The target was a bacterial YkgJ family cysteine cluster protein.

Target sequence: MEPWYREGLRFECLRCGNCCSGRPGHVWVTDGEIKTIADYLEIPEPEFRERYVIRVGEGGMSLAERFNHDCIFFNRTHGCVIYPVRPRQCRTWPFWRAVLLAPEIWDEMARSCPGIGRGRTYRLEEIEALADSA

Starting minibinder sequence: NEEIRELRRLLERAPGGPQDDAERFLIVFFRAARRNRAIREEGHRLFRERFPDADNALHPLSEAVIRVLERELQ

This is the structural model for those sequences.
């Protein structure tokens, strides 16, 4: 049975920051992503881990937050300063399996992410690739 | 009832990052709550209890799931 989004979905990141700011939350990162971001910023990996990565519980590593709970790499003037190398969690949004459960959920998420329903059309194959990589 | 057991089982697992478990929980929750209306409030409460540090997108997503379920019951 074909998914309800078989004709594609429109999305464009408007750099609004709603997913990067406003309340406690974590941007989960792997060792590989830490290395990629550190290289992009030209920061030695041990220094990057010390300054920008926190361990959360037993299972995870997250990017640090500012005092106001914004992601450490989100700037309200410039947006995400690591956008080209942002973690998989951020890079695959909004094409997560939970968002794709039903068209009503997709439409409801536009209340939080103004880029939903805008921009170019992602074809079914692209959506599946992003959802599988998330 | 069996769906509540599945939700509780997901709460006991901790493989990978918490986002993977949280997202899978929401998927199972949405599907179960459509079949069994008793699950709706319990599942949302369990999500908030288990994933208080979920990222900023997952909390609004859990609320969107609830709002869609509520509209279907009207």
């Amino acid at each position: 049975m074909e998914p309800w989004y078989r004709e594609g979905l429109r999305f464009e990141c408007l750099r609004c920051g709603n997913c990067c700011s406003g309340r406690p939350g974590h941007v989960w990162v792997t060792d590989g992503e830490i290395k990629t971001i550190a290289d992009y910023l030209e920061i030695p990996e041990p220094e990057f881990r010390e300054r920008y990565v926190i361990r959360v519980g037993e299972g995870g590593m997250s990017l640090a937050e500012r005092f106001n709970h914004d992601c450490i790499f989100f700037n309200r003037t410039h947006g995400c300063v690591i956008y080209p190398v942002r973690p998989r969690q951020c890079r695959t949004w909004p094409f997560w399996r939970a968002v794709l459960l039903a068209p009503e959920i997709w439409d409801e998420m536009a209340r939080s992410c103004p880029g939903i329903g805008r921009g170019r059309t992602y074809r079914l194959e692209e959506i599946e690739a992003l959802a599988d990589s998330a | 009832n069996e769906e509540i057991r599945e939700l509780r089982r997901l709460l006991e697992r901790a493989p990978g990052g918490p986002q993977d478990d949280a997202e899978r929980f929401l998927i199972v929750f949405f599907r179960a709550a459509r079949r069994n209306r008793a699950i709706r409030e319990e599942g949302h409460r369990l999500f908030r209890e288990r994933f208080p540090d979920a990222d900023n997108a997952l909390h609004p997503l859990s609320e969107a799931v609830i709002r869609v379920l509520e509209r279907e019951l009207q």

All structures and binding outcomes described here were computed predictions, not measurements.

The first trial gave the binder leucine in place of Asp53, glutamate in place of Ala57, methionine in place of Leu58 and arginine in place of Pro60. Loop residue Asp53 had grazed target Gly25 and His26; in helix 4, Ala57 had met target Trp93 and Trp96, Leu58 target Trp96, and Pro60 target Arg23. As modelled, the variant plausibly bound better, and it became the baseline. Leu53 rested on target His26, Glu57 added target Cys19, Met58 kept its partner, and Arg60 reached target Ser112 and hydrogen-bonded to the Asn18 backbone. Longer reach may have helped, though no change was isolated.

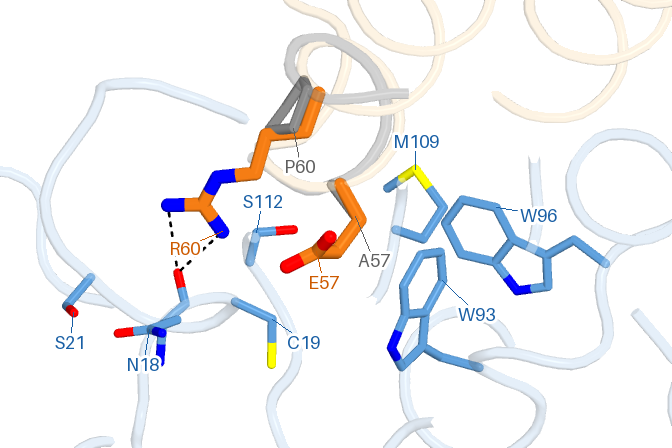
Glutamate in place of Ala57 and arginine in place of Pro60 (old gray, new orange), with target Asn18, Cys19, Trp93 and Trp96 (blue). Each close-up shows one of several predicted models, with close polar atoms joined by dashes; the text goes by what most predictions agree on, which may be fewer bonds.

Trial 2 put glutamine in place of Glu23, a helix 2 residue hydrogen-bonded to the backbone of target Arg97 and Ala98. Predicted binding was about unchanged, and the baseline stood. Glutamine kept both bonds, suggesting that they needed no charge.

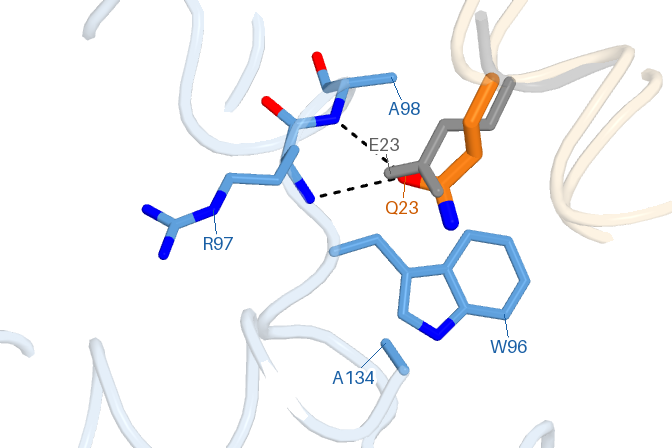
Glutamine in place of Glu23, with target Trp96, Arg97 and Ala98.

Trial 3 combined lysine in place of Pro18, valine in place of Leu26 and lysine in place of Ile27. Pro18 had rested on target Trp28, Leu26 had brushed target Leu101, and Ile27 had covered target Arg97, Ala98 and Leu101. The predicted grip was far weaker than the baseline's. No reliable pose emerged; a charge on the nonpolar patch around target Leu101 was one possible cause.

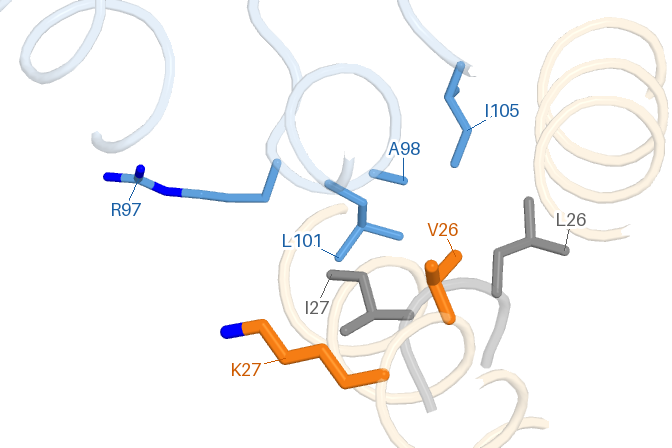
Lysine in place of Ile27 and valine in place of Leu26, overlaid on the baseline pose near target Ala98 and Leu101.

Trial 4 put tryptophan in place of Glu57, which lay against target Cys19, Trp93 and Trp96. The modelled interaction was essentially unaffected, and the change was dropped. The ring added target Asn18, Met109, Ser112 and Cys113, but binder Asn56 and Arg60 lost hydrogen bonds to the target backbone, perhaps cancelling the gain.

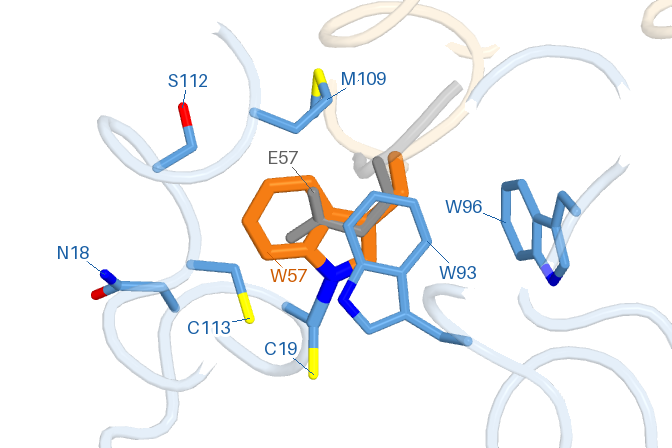
Tryptophan in place of Glu57, with target Trp93, Trp96 and Met109.

Trial 5 joined glutamine in place of Glu23 with serine in place of Asp55 and glutamine in place of His59. Asp55 had hydrogen-bonded to target Gln89, and His59 had leaned on target Arg23. Predicted binding improved, making this the baseline. Ser55 made only glancing contact, but Gln59 and Asn56 bonded to the backbone of target Pro24 and Gly25, respectively, and binder Glu63 formed a salt bridge with target Arg23. Since Gln23 alone had been neutral, the gain probably involved the other changes.

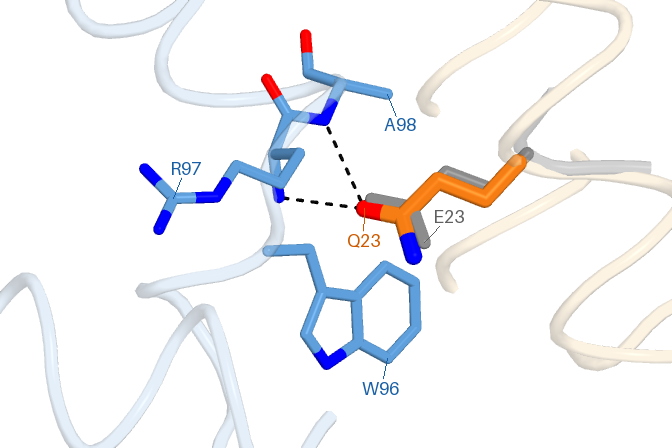
Glutamine in place of Glu23, beside target Trp96, Arg97 and Ala98.

Trial 6 put leucine in place of Val68, which sat in helix 4 against target Glu104 and Ile105. The binder was predicted to bind worse. Leucine met the same residues, so the contacts did not explain the loss.

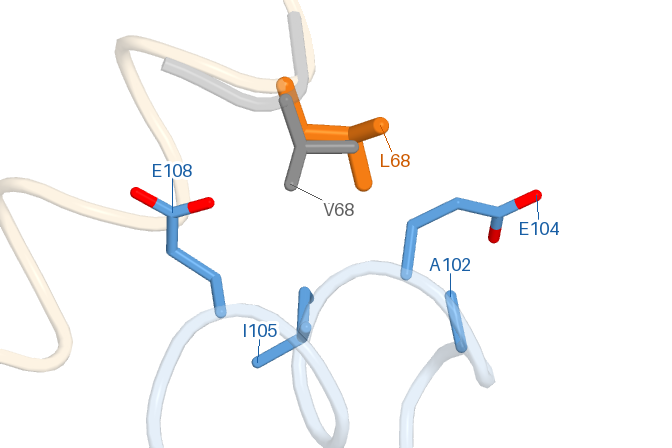
Leucine in place of Val68, with target Glu104 and Ile105.

Trial 7 introduced phenylalanine in place of Asp20, serine in place of Ile27, isoleucine in place of Leu61 and alanine in place of Val65. Asp20 had paired with target Arg88, Ile27 had covered the target's Leu101 patch, Leu61 had nestled against target Ala98, Val99 and Met109, and Val65 had grazed target Ile105. Computed binding was greatly reduced. No dependable pose remained, possibly because both helices lost nonpolar packing.

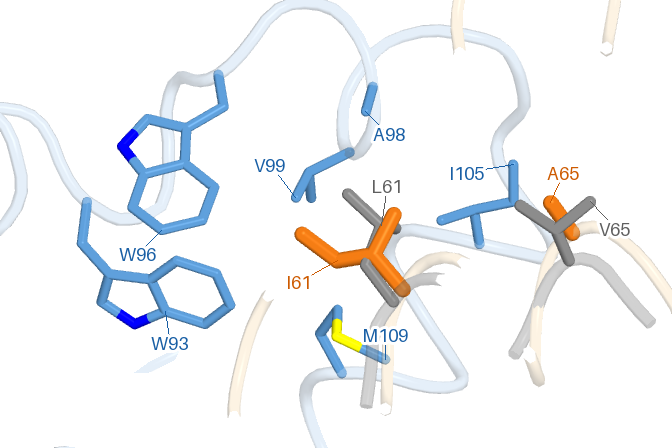
Isoleucine in place of Leu61 and alanine in place of Val65, with target Val99, Ile105 and Met109.

Trial 8 put asparagine in place of Ser55, a loop residue that skimmed target His26, Gln89 and their neighbours. The predicted grip was about as firm, and serine stayed. Asparagine settled against target Gln89 while binder Gln19 lost that contact, one of several exchanges that seemed to balance.

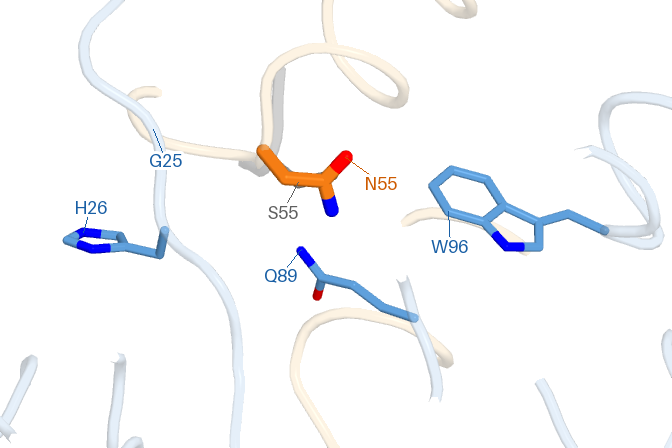
Asparagine in place of Ser55, with target His26 and Gln89.

Trial 9 used tryptophan in place of Ile27, leucine in place of Gln59 and alanine in place of Leu61. Ile27 and Leu61 had both met target Ala98, and Gln59 had bonded to target Pro24. The modelled interaction was disfavoured. Trp27 retained only target Leu101, Leu59 had no lasting partner, and Ala61 scarcely reached the target. Lost packing and hydrogen bonds, including some from binder Asn56, probably contributed.

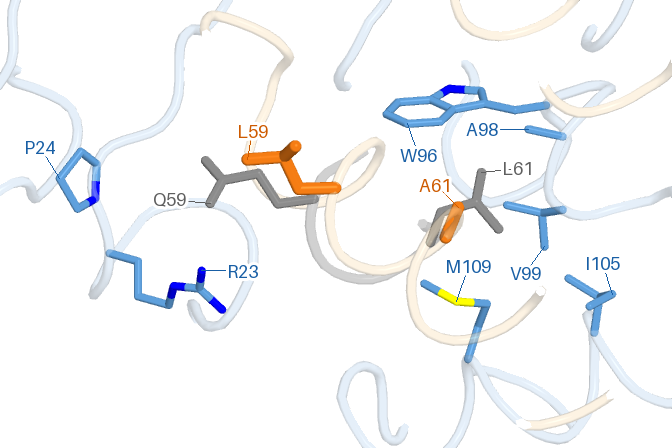
Alanine in place of Leu61 and leucine in place of Gln59, with target Pro24, Ala98 and Met109.

Trial 10 put glutamate in place of Leu26, which only brushed target Ala98 and Leu101. Predicted binding weakened sharply, with no reliable pose. This nonpolar setting may have rejected a charge, or leucine may have supported the binder's own fold.

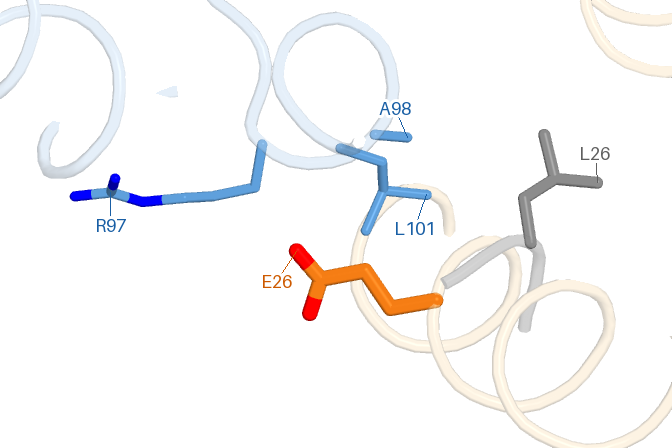
Glutamate in place of Leu26, overlaid on the baseline pose near target Ala98 and Leu101.

Trial 11 combined phenylalanine in place of Glu57, arginine in place of Leu61 and alanine in place of Glu63. The old residues had engaged, respectively, the target's Trp93 and Trp96, its Val99 patch, and its Arg23. The variant was predicted to bind far worse and could not be placed with confidence. Since position 57 had tolerated tryptophan, a buried arginine or the missing salt bridge seemed likelier causes.

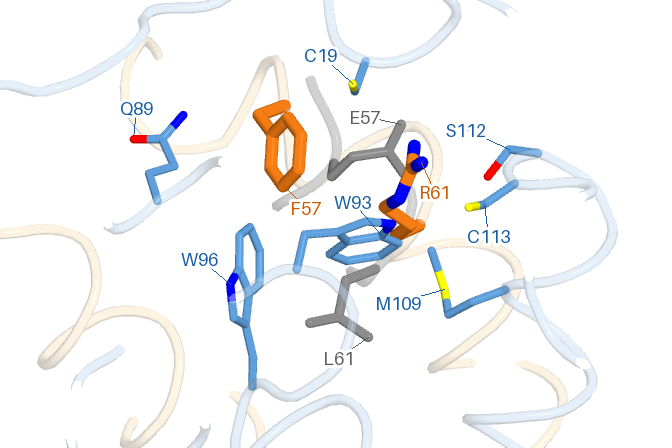
Phenylalanine in place of Glu57 and arginine in place of Leu61, overlaid on the baseline pose near target Trp96 and Met109.

Trial 12 brought valine in place of Ile27, leucine in place of Arg31, asparagine in place of Ser55 and phenylalanine in place of Leu61. Ile27 and, faintly, Arg31 had touched target Leu101; Ser55 had skimmed target Gln89, and Leu61 had met the Val99 patch. Computed binding was greatly reduced, leaving no dependable pose. Crowding by phenylalanine was plausible but not tested alone.

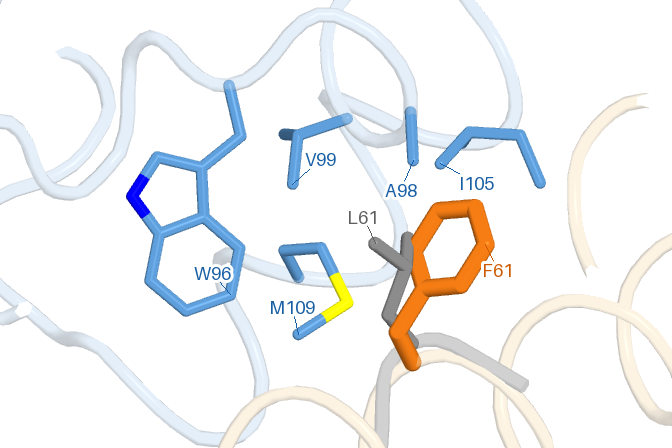
Phenylalanine in place of Leu61, with target Ala98, Val99 and Met109.

Trial 13 put isoleucine in place of Val65, which scarcely reached target Ile105. The modelled binder gripped more firmly and became the baseline. Isoleucine sat against target Ile105, its extra carbon probably closing a small hydrophobic gap.

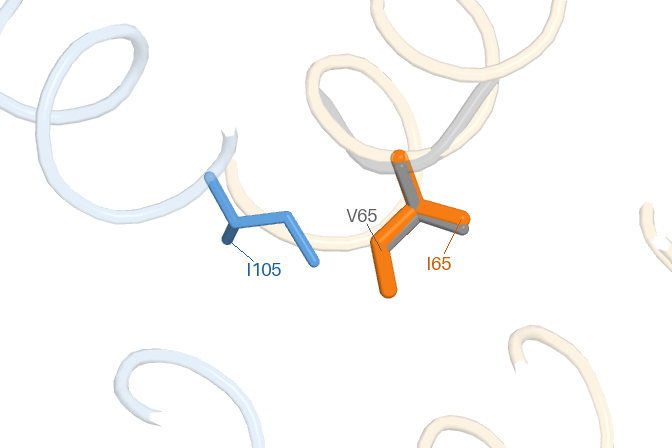
Isoleucine in place of Val65, with target Ile105.

Trial 14 introduced valine in place of Gly16, alanine in place of Asp20, and glycine in place of both Ala33 and Asn56. Gly16 and Ala33 had lacked lasting target contacts, Asp20 had paired with target Arg88, and Asn56 had bonded to the backbone of target Ser21, Arg23 and Gly25. The predicted interaction was disfavoured. The salt bridge and those bonds vanished, and the glycines may also have loosened their helices.

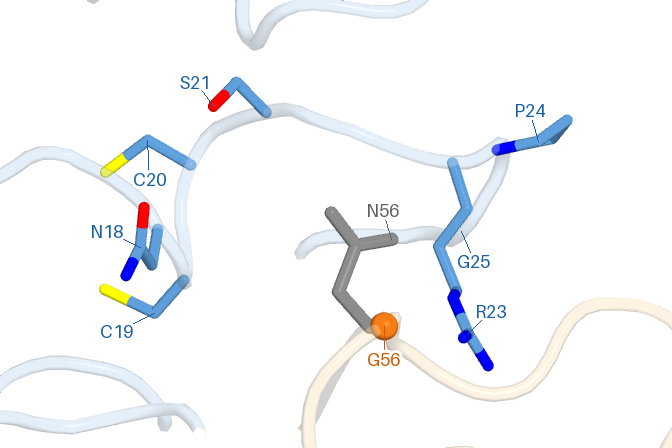
Glycine in place of Asn56, with target Ser21, Arg23 and Gly25.

Trial 15 put proline in place of Asn56, facing that same target loop. Predicted binding held steady, and asparagine stayed. Proline lay against target Arg23 and Gly25, so packing or rigidity apparently compensated for the hydrogen bonds.

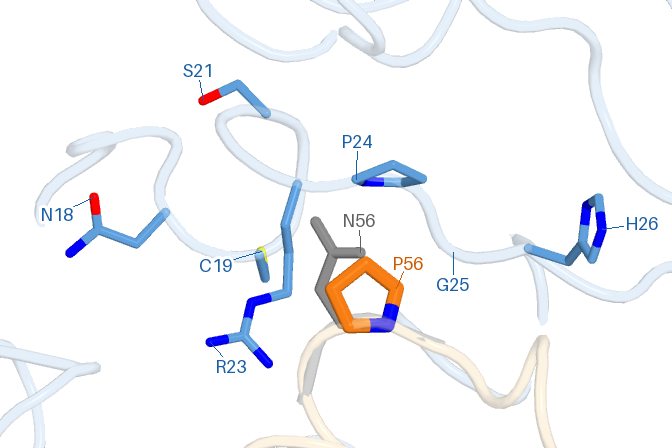
Proline in place of Asn56, with target Arg23 and Gly25.

Trial 16 put histidine in place of Pro52, a loop residue without a lasting target partner. As modelled, the binder plausibly bound the same, and the baseline stood. Histidine also found no partner, consistent with a position outside the interface.

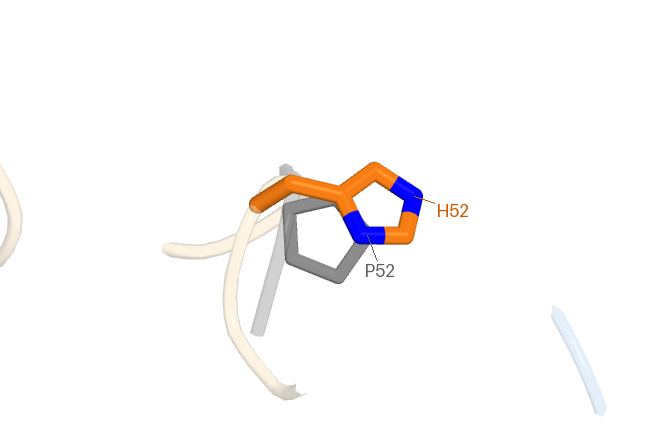
Histidine in place of Pro52, with no target residue near enough to draw.

Trial 17 put aspartate in place of Gln23, which touched target Trp96 and bonded to the backbone of Arg97 and Ala98. Computed binding was reduced. Aspartate lost the Arg97 bond and some packing. Because glutamate had matched glutamine, shortness seemed a likelier cause than charge.

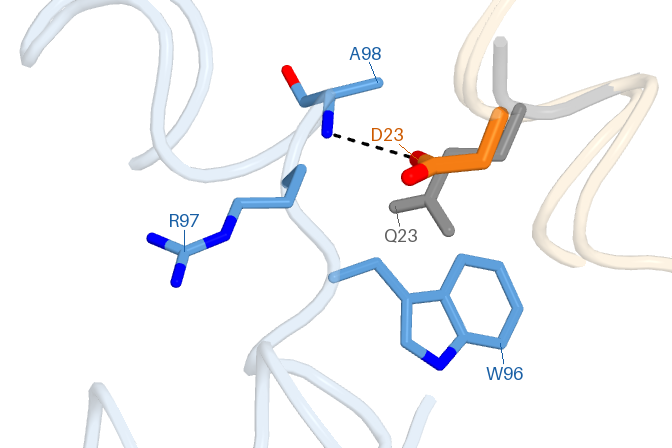
Aspartate in place of Gln23, with target Trp96, Arg97 and Ala98.

Trial 18 restored glutamate in place of Gln23, aspartate in place of Leu53, alanine in place of Glu57 and proline in place of Arg60. The outgoing residues' target partners had included Trp96, His26, Cys19 and Asn18, respectively. The predicted grip was less firm. Hydrogen bonds to the backbone of target His26 and Asn18 disappeared, as did binder Glu63's salt bridge, which together may have explained the decline.

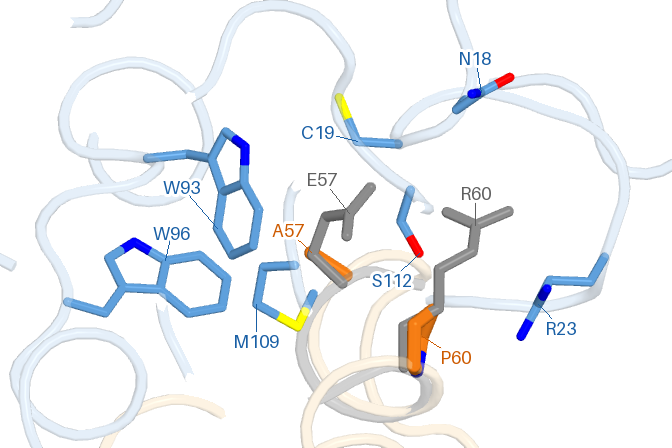
Alanine in place of Glu57 and proline in place of Arg60, with target Asn18, Cys19 and Arg23.

Trial 19 used serine in place of Asp20, arginine in place of Leu53, aspartate in place of Glu57 and glutamate in place of Arg67. Asp20 and Arg67 had formed salt bridges with target Arg88 and Glu108, while Leu53 had met target His26 and Glu57 the tryptophan pair. The modelled interaction was essentially unaffected, and the baseline stood. Both bridges were lost but the packing survived, suggesting that these charge pairs mattered little.

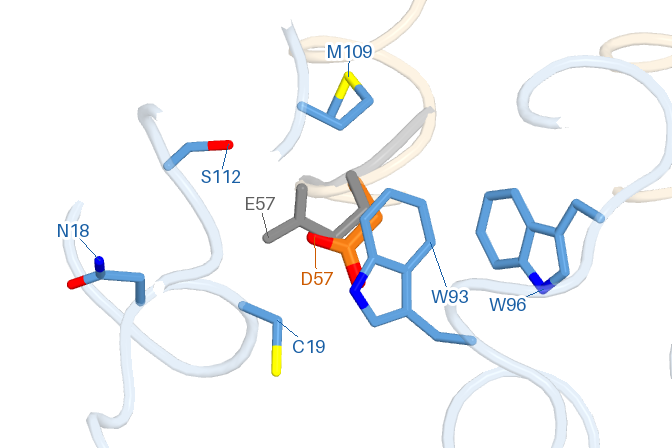
Aspartate in place of Glu57, with target Cys19, Trp93 and Trp96.

The best design carried the changes from trials 1, 5 and 13, and was predicted to bind far better than the start, with a confidently modelled interface.

Final sequence: NEEIRELRRLLERAPGGPQDDAQRFLIVFFRAARRNRAIREEGHRLFRERFPLASNEMQRLSEAIIRVLERELQ

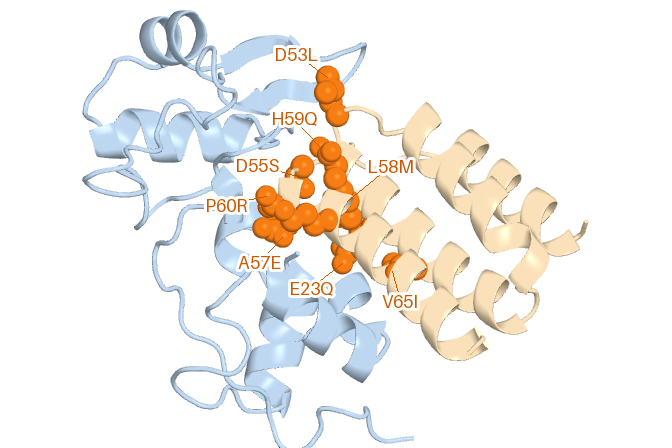
The final complex, target pale blue and binder pale orange, with side chains that differ from the start as orange spheres.

The predictions favoured a binder whose Ile27, Phe30, Leu61, Ile65 and Val68 covered the target's nonpolar surface from Ala98 to Met109, with leucine kept at 26. Fit mattered: isoleucine beat valine at 65, but valine beat leucine at 68. They also favoured glutamine or glutamate at binder position 23, long enough to reach the backbone of target Arg97 and Ala98. Binder Leu53, Glu57, Met58, Gln59 and Arg60 engaged the target from Asn18 to His26 and around Trp96, but earned their places only in groups. Position 57 accepted acidic or aromatic side chains, position 56 asparagine or proline, and the salt bridges to target Arg88 and from binder Arg67 appeared dispensable. The predictions argued against glutamate at 26, aspartate at 23, and every combination that replaced Ile27 or Leu61.